# Reading the interface between a nanobody and a flavodoxin

The starting design is a nanobody that sits against a patch made mostly of loops on its target, a flavodoxin from Devosia. All the structures and binding effects described here are predicted by computation, not measured in a laboratory.

Target sequence: MATLVLFYSATGNTRKAATALAGALGAELCEITCSAYAKGFWGPFRKAYDVLAGRNPPVEIPEMADQVWEMIVLGSPVWGARPAPPIRSYLQRDGRHYARLAMFVTASGTSPKYPPGRAIEEMMILSRLPPQHTCIFTEAQINGPDFTAAITACADKMQPGL

Starting nanobody: QVQLVETGGGLVQPGGSLKLSCAASGSISSNNRMGWYRQAPGKQRELVATMYRGEAYISEDSVKGRFTISRDNAKNTVYLQMNSLKPEDTAVYYCNALDFEPRPRDYWGQGTQVTVSS

Folding the sequences together gives this model.
Amino acid sequence: MATLVLFYSATGNTRKAATALAGALGAELCEITCSAYAKGFWGPFRKAYDVLAGRNPPVEIPEMADQVWEMIVLGSPVWGARPAPPIRSYLQRDGRHYARLAMFVTASGTSPKYPPGRAIEEMMILSRLPPQHTCIFTEAQINGPDFTAAITACADKMQPGL
Amino acid sequence: QVQLVETGGGLVQPGGSLKLSCAASGSISSNNRMGWYRQAPGKQRELVATMYRGEAYISEDSVKGRFTISRDNAKNTVYLQMNSLKPEDTAVYYCNALDFEPRPRDYWGQGTQVTVSS
């Protein structure tokens, strides 16, 4: 299956999960970047404002993501129980380049007050195509001994022949 | 390779109905996604509906409850039933096919005009 893992990462946790998941799926890997957040002193304030106000920044998406894919696996960190704003920017684009969508998020934990599942729910609403599968990875899983098992379990759900 | 032929567009009064048809000819594989997009004057092309392996998706924001997508797999033909048409539905409607075998490919029809005007 022609599969692309497409993600945004700020601190590297999402990149680590995306890289391992792409390896497990035999998928290509592509990173969305947001240079607006890297700009000097004001970058972090722009990031916080976009999260709180629900704004969608301009993003840099490699041309490989605009090729036709049978499945895209979309990955985001969770910021305040929401997907990162660069992922919201991607989801406002037309989803015409893929037939199936799967999602994962990376989160610091699973607070009852700010559950990471809310970020997935927002991504589902924005995607215009319901995702086939969703996964949540915590920082403890990403940096702990169960990381490979968590990635393998997620990848197994995403295999064709459901 | 694959040609997409749209039919069924035209002029209709508000509240009316149209049924668009798109037949895929040529060597399209059974592993494909077919669907409809539209582009109003001065606006970007937007997704209206898709059908992939029997799963239909309809845009919730613009066409909720008024449009239905269906497919005849034997004829490789997808249909868009448009009911309760409004002037804001006026656009060129394009058929699209993503064909995943042997390599992923993207096909577009020439478009068919739908005009909703009294």

Residues are numbered sequentially along each chain, with no antibody numbering scheme.

The nanobody uses all three of its binding loops. In CDR1, N31 hydrogen-bonds to target E70, while R33 bonds to the backbone of target Y98 and rests on A99. In CDR2, Y52 and R53 also converge on target E70, E55 bonds to target Q132, and Y57 lies along target R128, L129 and P130. In CDR3, L98, F100, P104 and D106 gather around target V68. Each round mutates the best design so far and is compared with it.

## CDR2 and its partners in the other loops

What happens when Y57F takes the hydroxyl off this CDR2 tyrosine? The mutation is predicted to be beneficial and is carried forward. The hydrogen bond to the backbone of target R128 disappears, but the ring still lies against R128, L129 and P130, and the nanobody's framework residue L47 gains contact with target R96. The lost bond may have been worth little, since a polar group must give up water to form one.

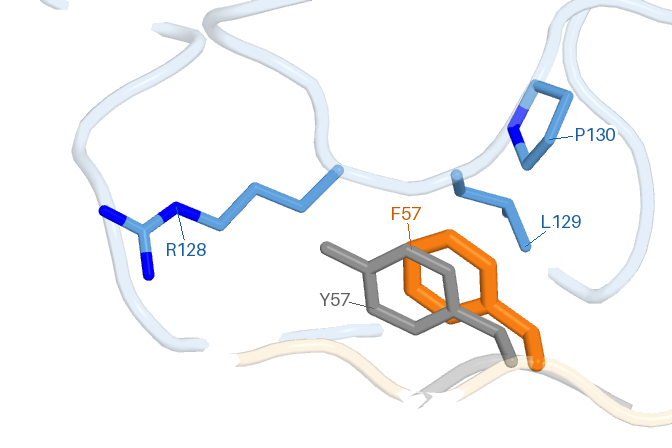
Y57F beside target R128, L129 and P130, with the old side chain in gray, the new one in orange and target residues in blue. Here and below, any dashes link polar atoms that lie close in one sampled model; a bond that most other predictions lack is treated as absent in the text.

How does the design respond to E55T+D106K, which removes an acid from both CDR2 and CDR3? It comes out behind in the prediction, and the pair is dropped. Nanobody E55 by now only grazes target Q132, and threonine makes no lasting contact. K106 keeps the aspartate's contact with target V68 and also reaches H97, forming a hydrogen bond. That looks like a gain, so the contacts do not explain the result.

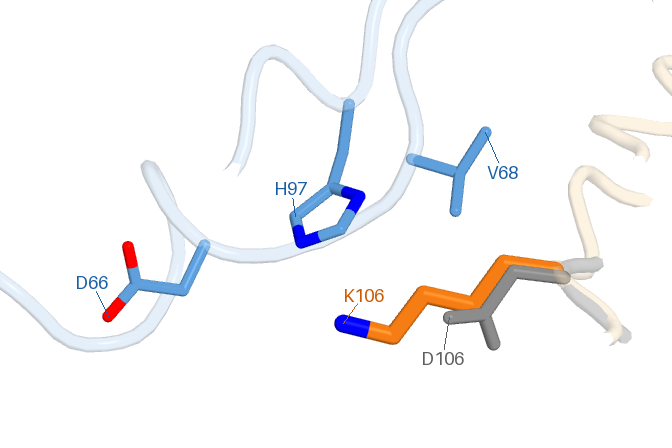
D106K with target D66, V68 and H97.

Suppose F57Y+R103S restores the tyrosine and shortens a CDR3 arginine: what then? The variant ranks far lower, with no reliable placement on the target, so the Y57F design stays. Nanobody F57 was lying along target R128 to P130, whereas R103 had no lasting target contact. Because the starting design docks with Y57, losing R103 may be part of the trouble, perhaps through the shape or charge of CDR3.

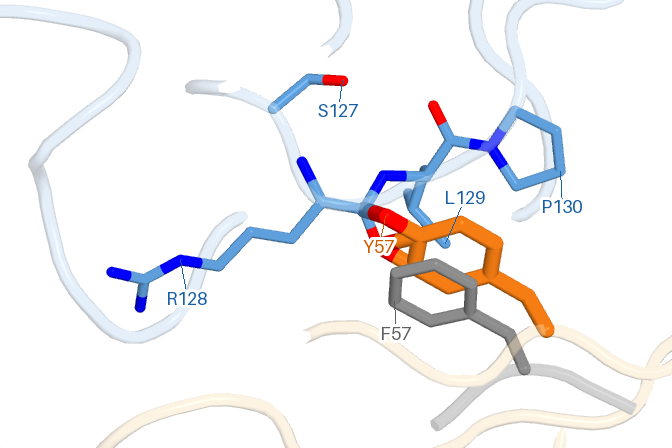
F57Y beside target S127, R128, L129 and P130.

Where does E55T+F57D lead, trading the ring for a small acid? Predicted affinity increases, and both mutations are kept. Nanobody T55 gives up the faint contact with target Q132, and D57 only brushes the R128 to P130 stretch that phenylalanine covered. A negative charge may suit the neighborhood of R128, although D57 shows no salt bridge. Neither mutation can be credited alone, but the ring is evidently dispensable in this setting.

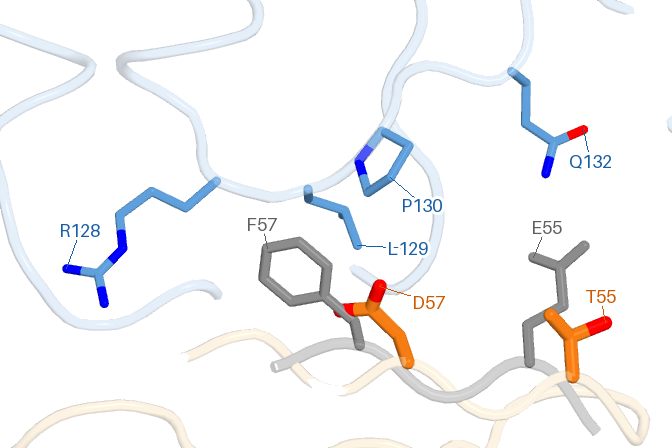
F57D and E55T with target R128, L129, P130 and Q132.

## Around target E70 and V68

What follows from R53S+L98M, a shorter side chain in CDR2 and a more flexible one in CDR3? The pair is predicted to be strongly deleterious and is discarded, as the nanobody finds no convincing position. Its R53 formed a salt bridge with target E70, which serine cannot replace, though it also lay near the like charge of target R100. Its L98 nestled against target V68, H97 and Y98, where unbranched methionine may fit differently. Either change could be responsible.

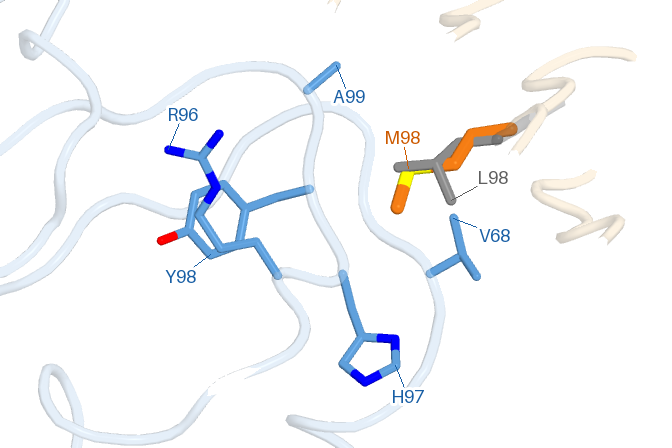
L98M among target V68, R96, H97, Y98 and A99.

And what of N31G+Y52A, which trims side chains in CDR1 and CDR2? This variant falls far behind in the prediction and is set aside, its placement uncertain. Both original residues hydrogen-bonded to target E70, and the Y52 ring also lay against E70, A99 and R100. Glycine and alanine can supply neither side-chain bond, so the target's carboxylate probably loses much of its support.

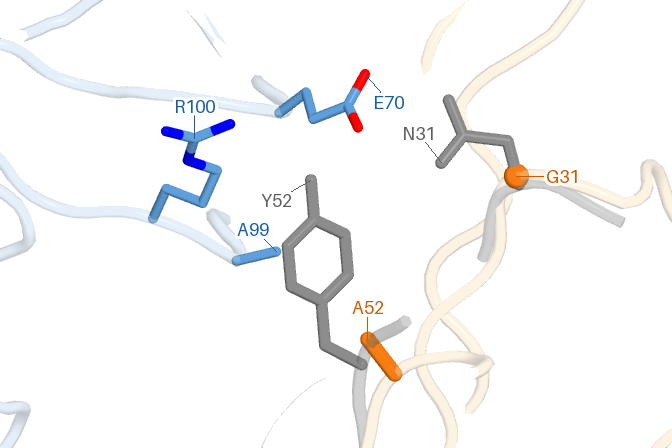
Y52A and N31G, overlaid on the earlier design's pose, with target E70, A99 and R100.

How does R105Q+D106K fare, changing two neighbors in CDR3? It is predicted to stabilize the complex and becomes the best design so far. Nanobody Q105 only skims target V68, as arginine did. K106 retains contact with V68 and adds contact and a hydrogen bond with target H97, while framework Y37 gains a bond to the backbone of target G95.

The lysine made the same contacts in the second round, when the design ranked lower, so context seems to matter. Position 57 now differs, and removing R105 may also spare the loop two adjacent positive charges.

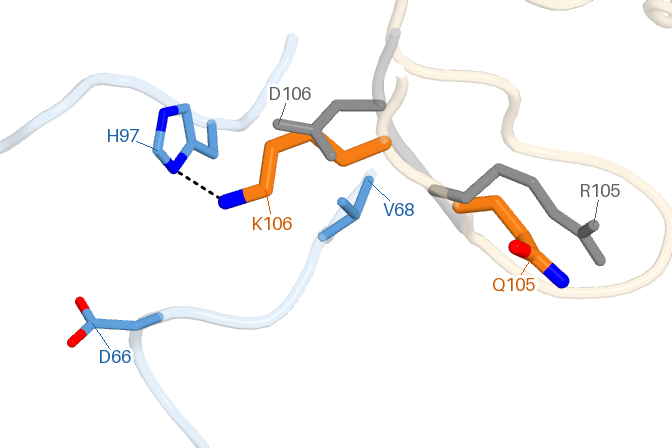
D106K and R105Q with target D66, V68 and H97.

## Along the target's G95 to A99 loop

What does R33G do by removing a CDR1 side chain entirely? Predicted affinity decreases sharply, no dependable arrangement emerges, and the arginine stays. Nanobody R33 hydrogen-bonded to the backbone of target R96 and Y98 while resting on A99. Arginine's long reach and several donors suit exposed backbone carbonyls, and losing them is a likely cause, though glycine may also loosen the loop.

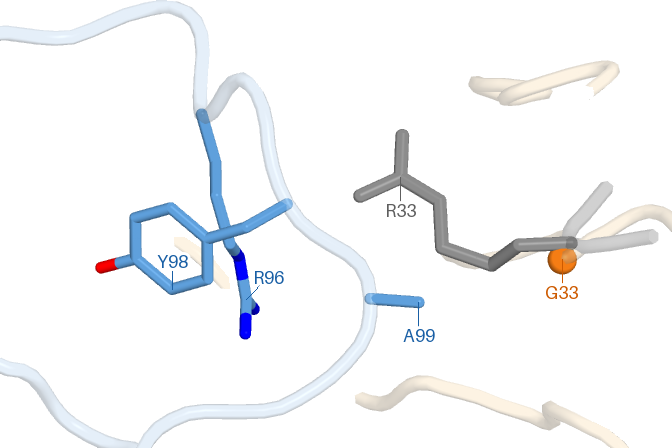
R33G beside target R96, Y98 and A99.

How is an aromatic ring received in CDR3, with K106Y? The design ranks much lower and cannot be docked with confidence, so lysine is retained. Nanobody K106 lay along target V68 and H97 and bonded to the histidine. Since the smaller aspartate allowed docking without that bond, the bulk and stiffness of tyrosine may be the greater problem.

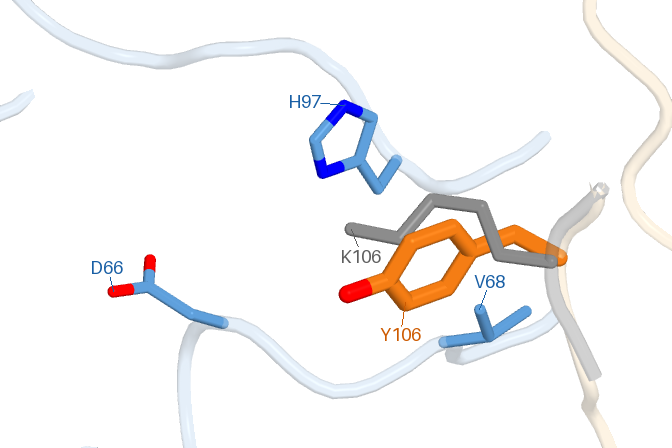
K106Y, overlaid on the earlier design's pose, with target D66, V68 and H97.

What about a tyrosine one position earlier, Q105Y? It is predicted to be deleterious, though less severely, and is not adopted. The ring merely grazes target V68, just as glutamine did, and nanobody Y37 loses its bond to the backbone of target G95. That bond was also absent with arginine at 105, so larger side chains here may subtly shift how the nanobody sits.

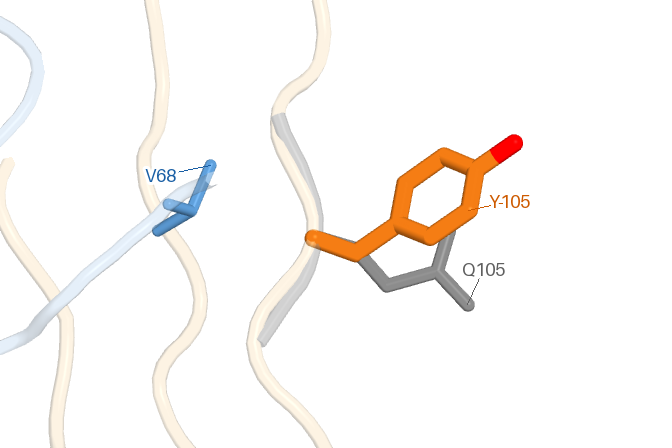
Q105Y next to target V68.

Where do two hydrophobic substitutions, R33L+S59I, leave the design? They put it far behind in the prediction, without a trustworthy pose, and neither is kept. Leucine cannot make the hydrogen bonds that nanobody R33 made to the backbone of target R96 and Y98. S59, in CDR2, had only slight contact with target R96 and R128. The result fits a need for arginine at 33, although the isoleucine could contribute.

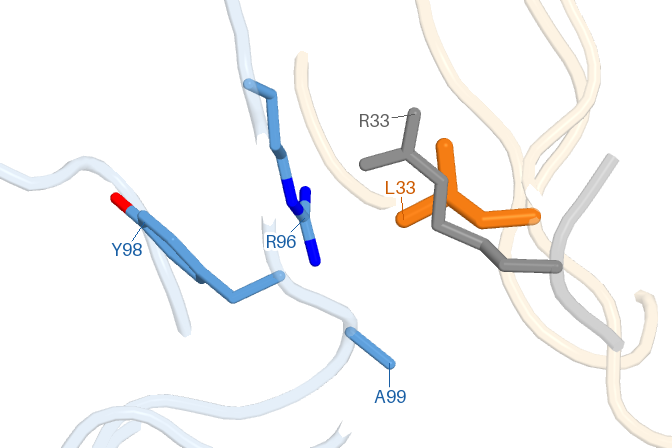
R33L beside target R96, Y98 and A99.

## Across the CDR loops

What is the effect of R53K+P104M, which keeps a positive charge and replaces a proline? The pair is predicted to destabilize the complex greatly and is dropped, with no well-defined docking left. Lysine could in principle pair with target E70, but it lacks the reach and forked tip of R53. Nanobody P104 rested against target V68 and probably stiffened CDR3, which methionine would not do. The two effects cannot be separated.

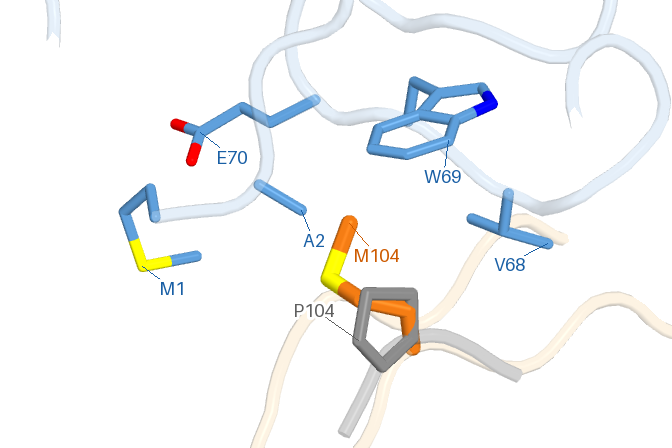
P104M with target M1, A2, V68, W69 and E70.

How does R33Y perform, offering a large side chain with a hydrogen-bond donor? It ranks far lower, its position on the target unresolved, and R33 remains. A lone hydroxyl on a rigid ring is unlikely to reproduce arginine's bonds to the backbone of target R96 and Y98. Taken with glycine and leucine, this suggests that the site needs arginine's reach and donors, beyond simple bulk.

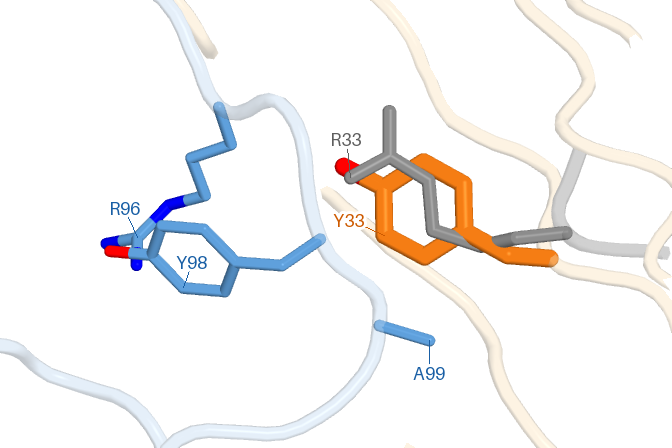
R33Y beside target R96, Y98 and A99.

What comes of D57Y+R103G, with a ring in CDR2 and a glycine in CDR3? Predicted affinity drops steeply, and the variant, which has no credible placement, is set aside. Nanobody D57 only brushed target R128 to P130, and R103 had no lasting contact, so lost contacts explain little. As in the third round, tyrosine at 57 arrives together with the loss of R103, again hinting at an indirect role for that arginine without proving it.

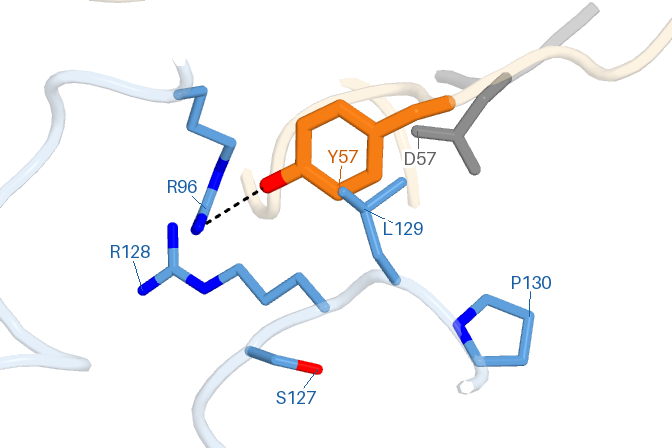
D57Y with target R96, S127, R128, L129 and P130.

How does the interface take Y52L+L98D? The pair is predicted to be highly deleterious and is not kept, as the nanobody no longer settles clearly on the site. Leucine at 52 lacks the hydroxyl that bonded to target E70 and the flat ring that lay against A99 and R100. Aspartate at 98 brings a charge to where leucine met target V68, H97 and Y98, and shielding a charge from water is costly. Both are plausible causes.

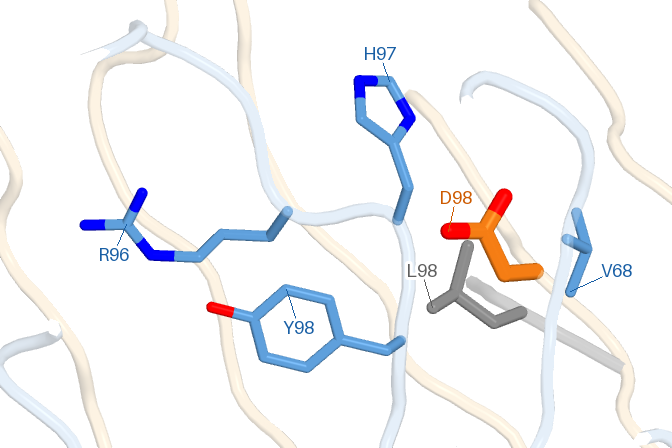
L98D among target V68, R96, H97 and Y98.

What if L98R+K106E adds one charge to CDR3 and reverses another? The design comes out far behind in the prediction, with no reliable pose, and is discarded. Arginine may be too long and polar for the niche that nanobody L98 filled beside target V68, H97 and Y98. Glutamate may not reproduce the bond from K106 to target H97. Every replacement of L98 has come with a second mutation, so its importance remains an inference.

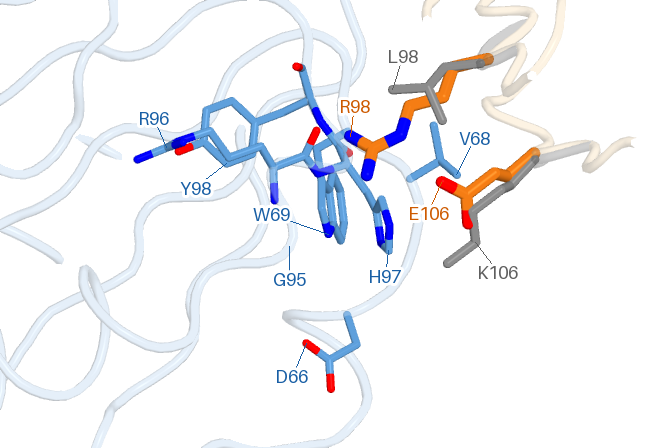
L98R and K106E, overlaid on the earlier design's pose, with target D66, V68, W69, G95, R96, H97 and Y98.

## What this flavodoxin surface asks of a binder

The best design overall comes from the seventh round and carries E55T+Y57D+R105Q+D106K relative to the start. It ranks far higher than the starting design, and its interface is predicted with moderate confidence.

Final nanobody: QVQLVETGGGLVQPGGSLKLSCAASGSISSNNRMGWYRQAPGKQRELVATMYRGTADISEDSVKGRFTISRDNAKNTVYLQMNSLKPEDTAVYYCNALDFEPRPQKYWGQGTQVTVSS

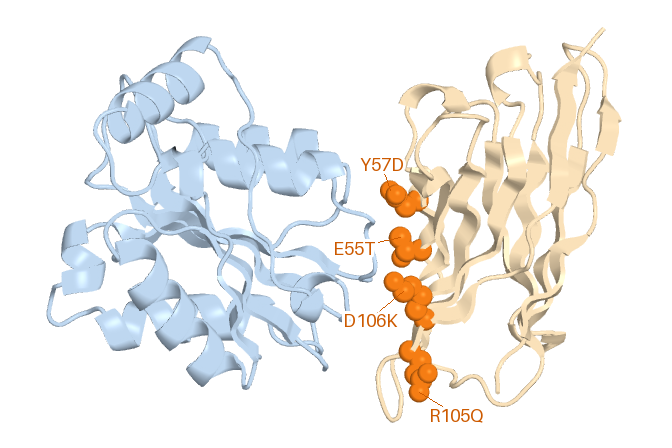
The final complex, with the target in pale blue, the nanobody in pale orange and the side chains that differ from the start as orange spheres.

The predictions favor a binder that supplies hydrogen bonds to the exposed backbone of the target's G95 to A99 loop. Nanobody R33 has the clearest support in this role, joined by framework Y37. They also favor surrounding target E70 with donors and a positive charge, as N31, Y52 and R53 do, although these were only changed in pairs.

Around target V68, the modelled interface relies on nonpolar L98, F100 and P104, with a slender lysine at 106 reaching target H97 and a modest glutamine beside it at 105. At the rim, the predictions favor T55 together with a small acidic D57. Framework L47 touches target R96 and E60 forms a salt bridge with target R128, while nanobody E101 lies near the like charge of target E70. None of those three was mutated, nor was F100.

The predictions argue against replacing R33 or putting tyrosine at 105 or 106. More tentatively, they discourage stripping away the partners of target E70, placing a charge at nanobody position 98, or removing R103 just because it makes no steady contact.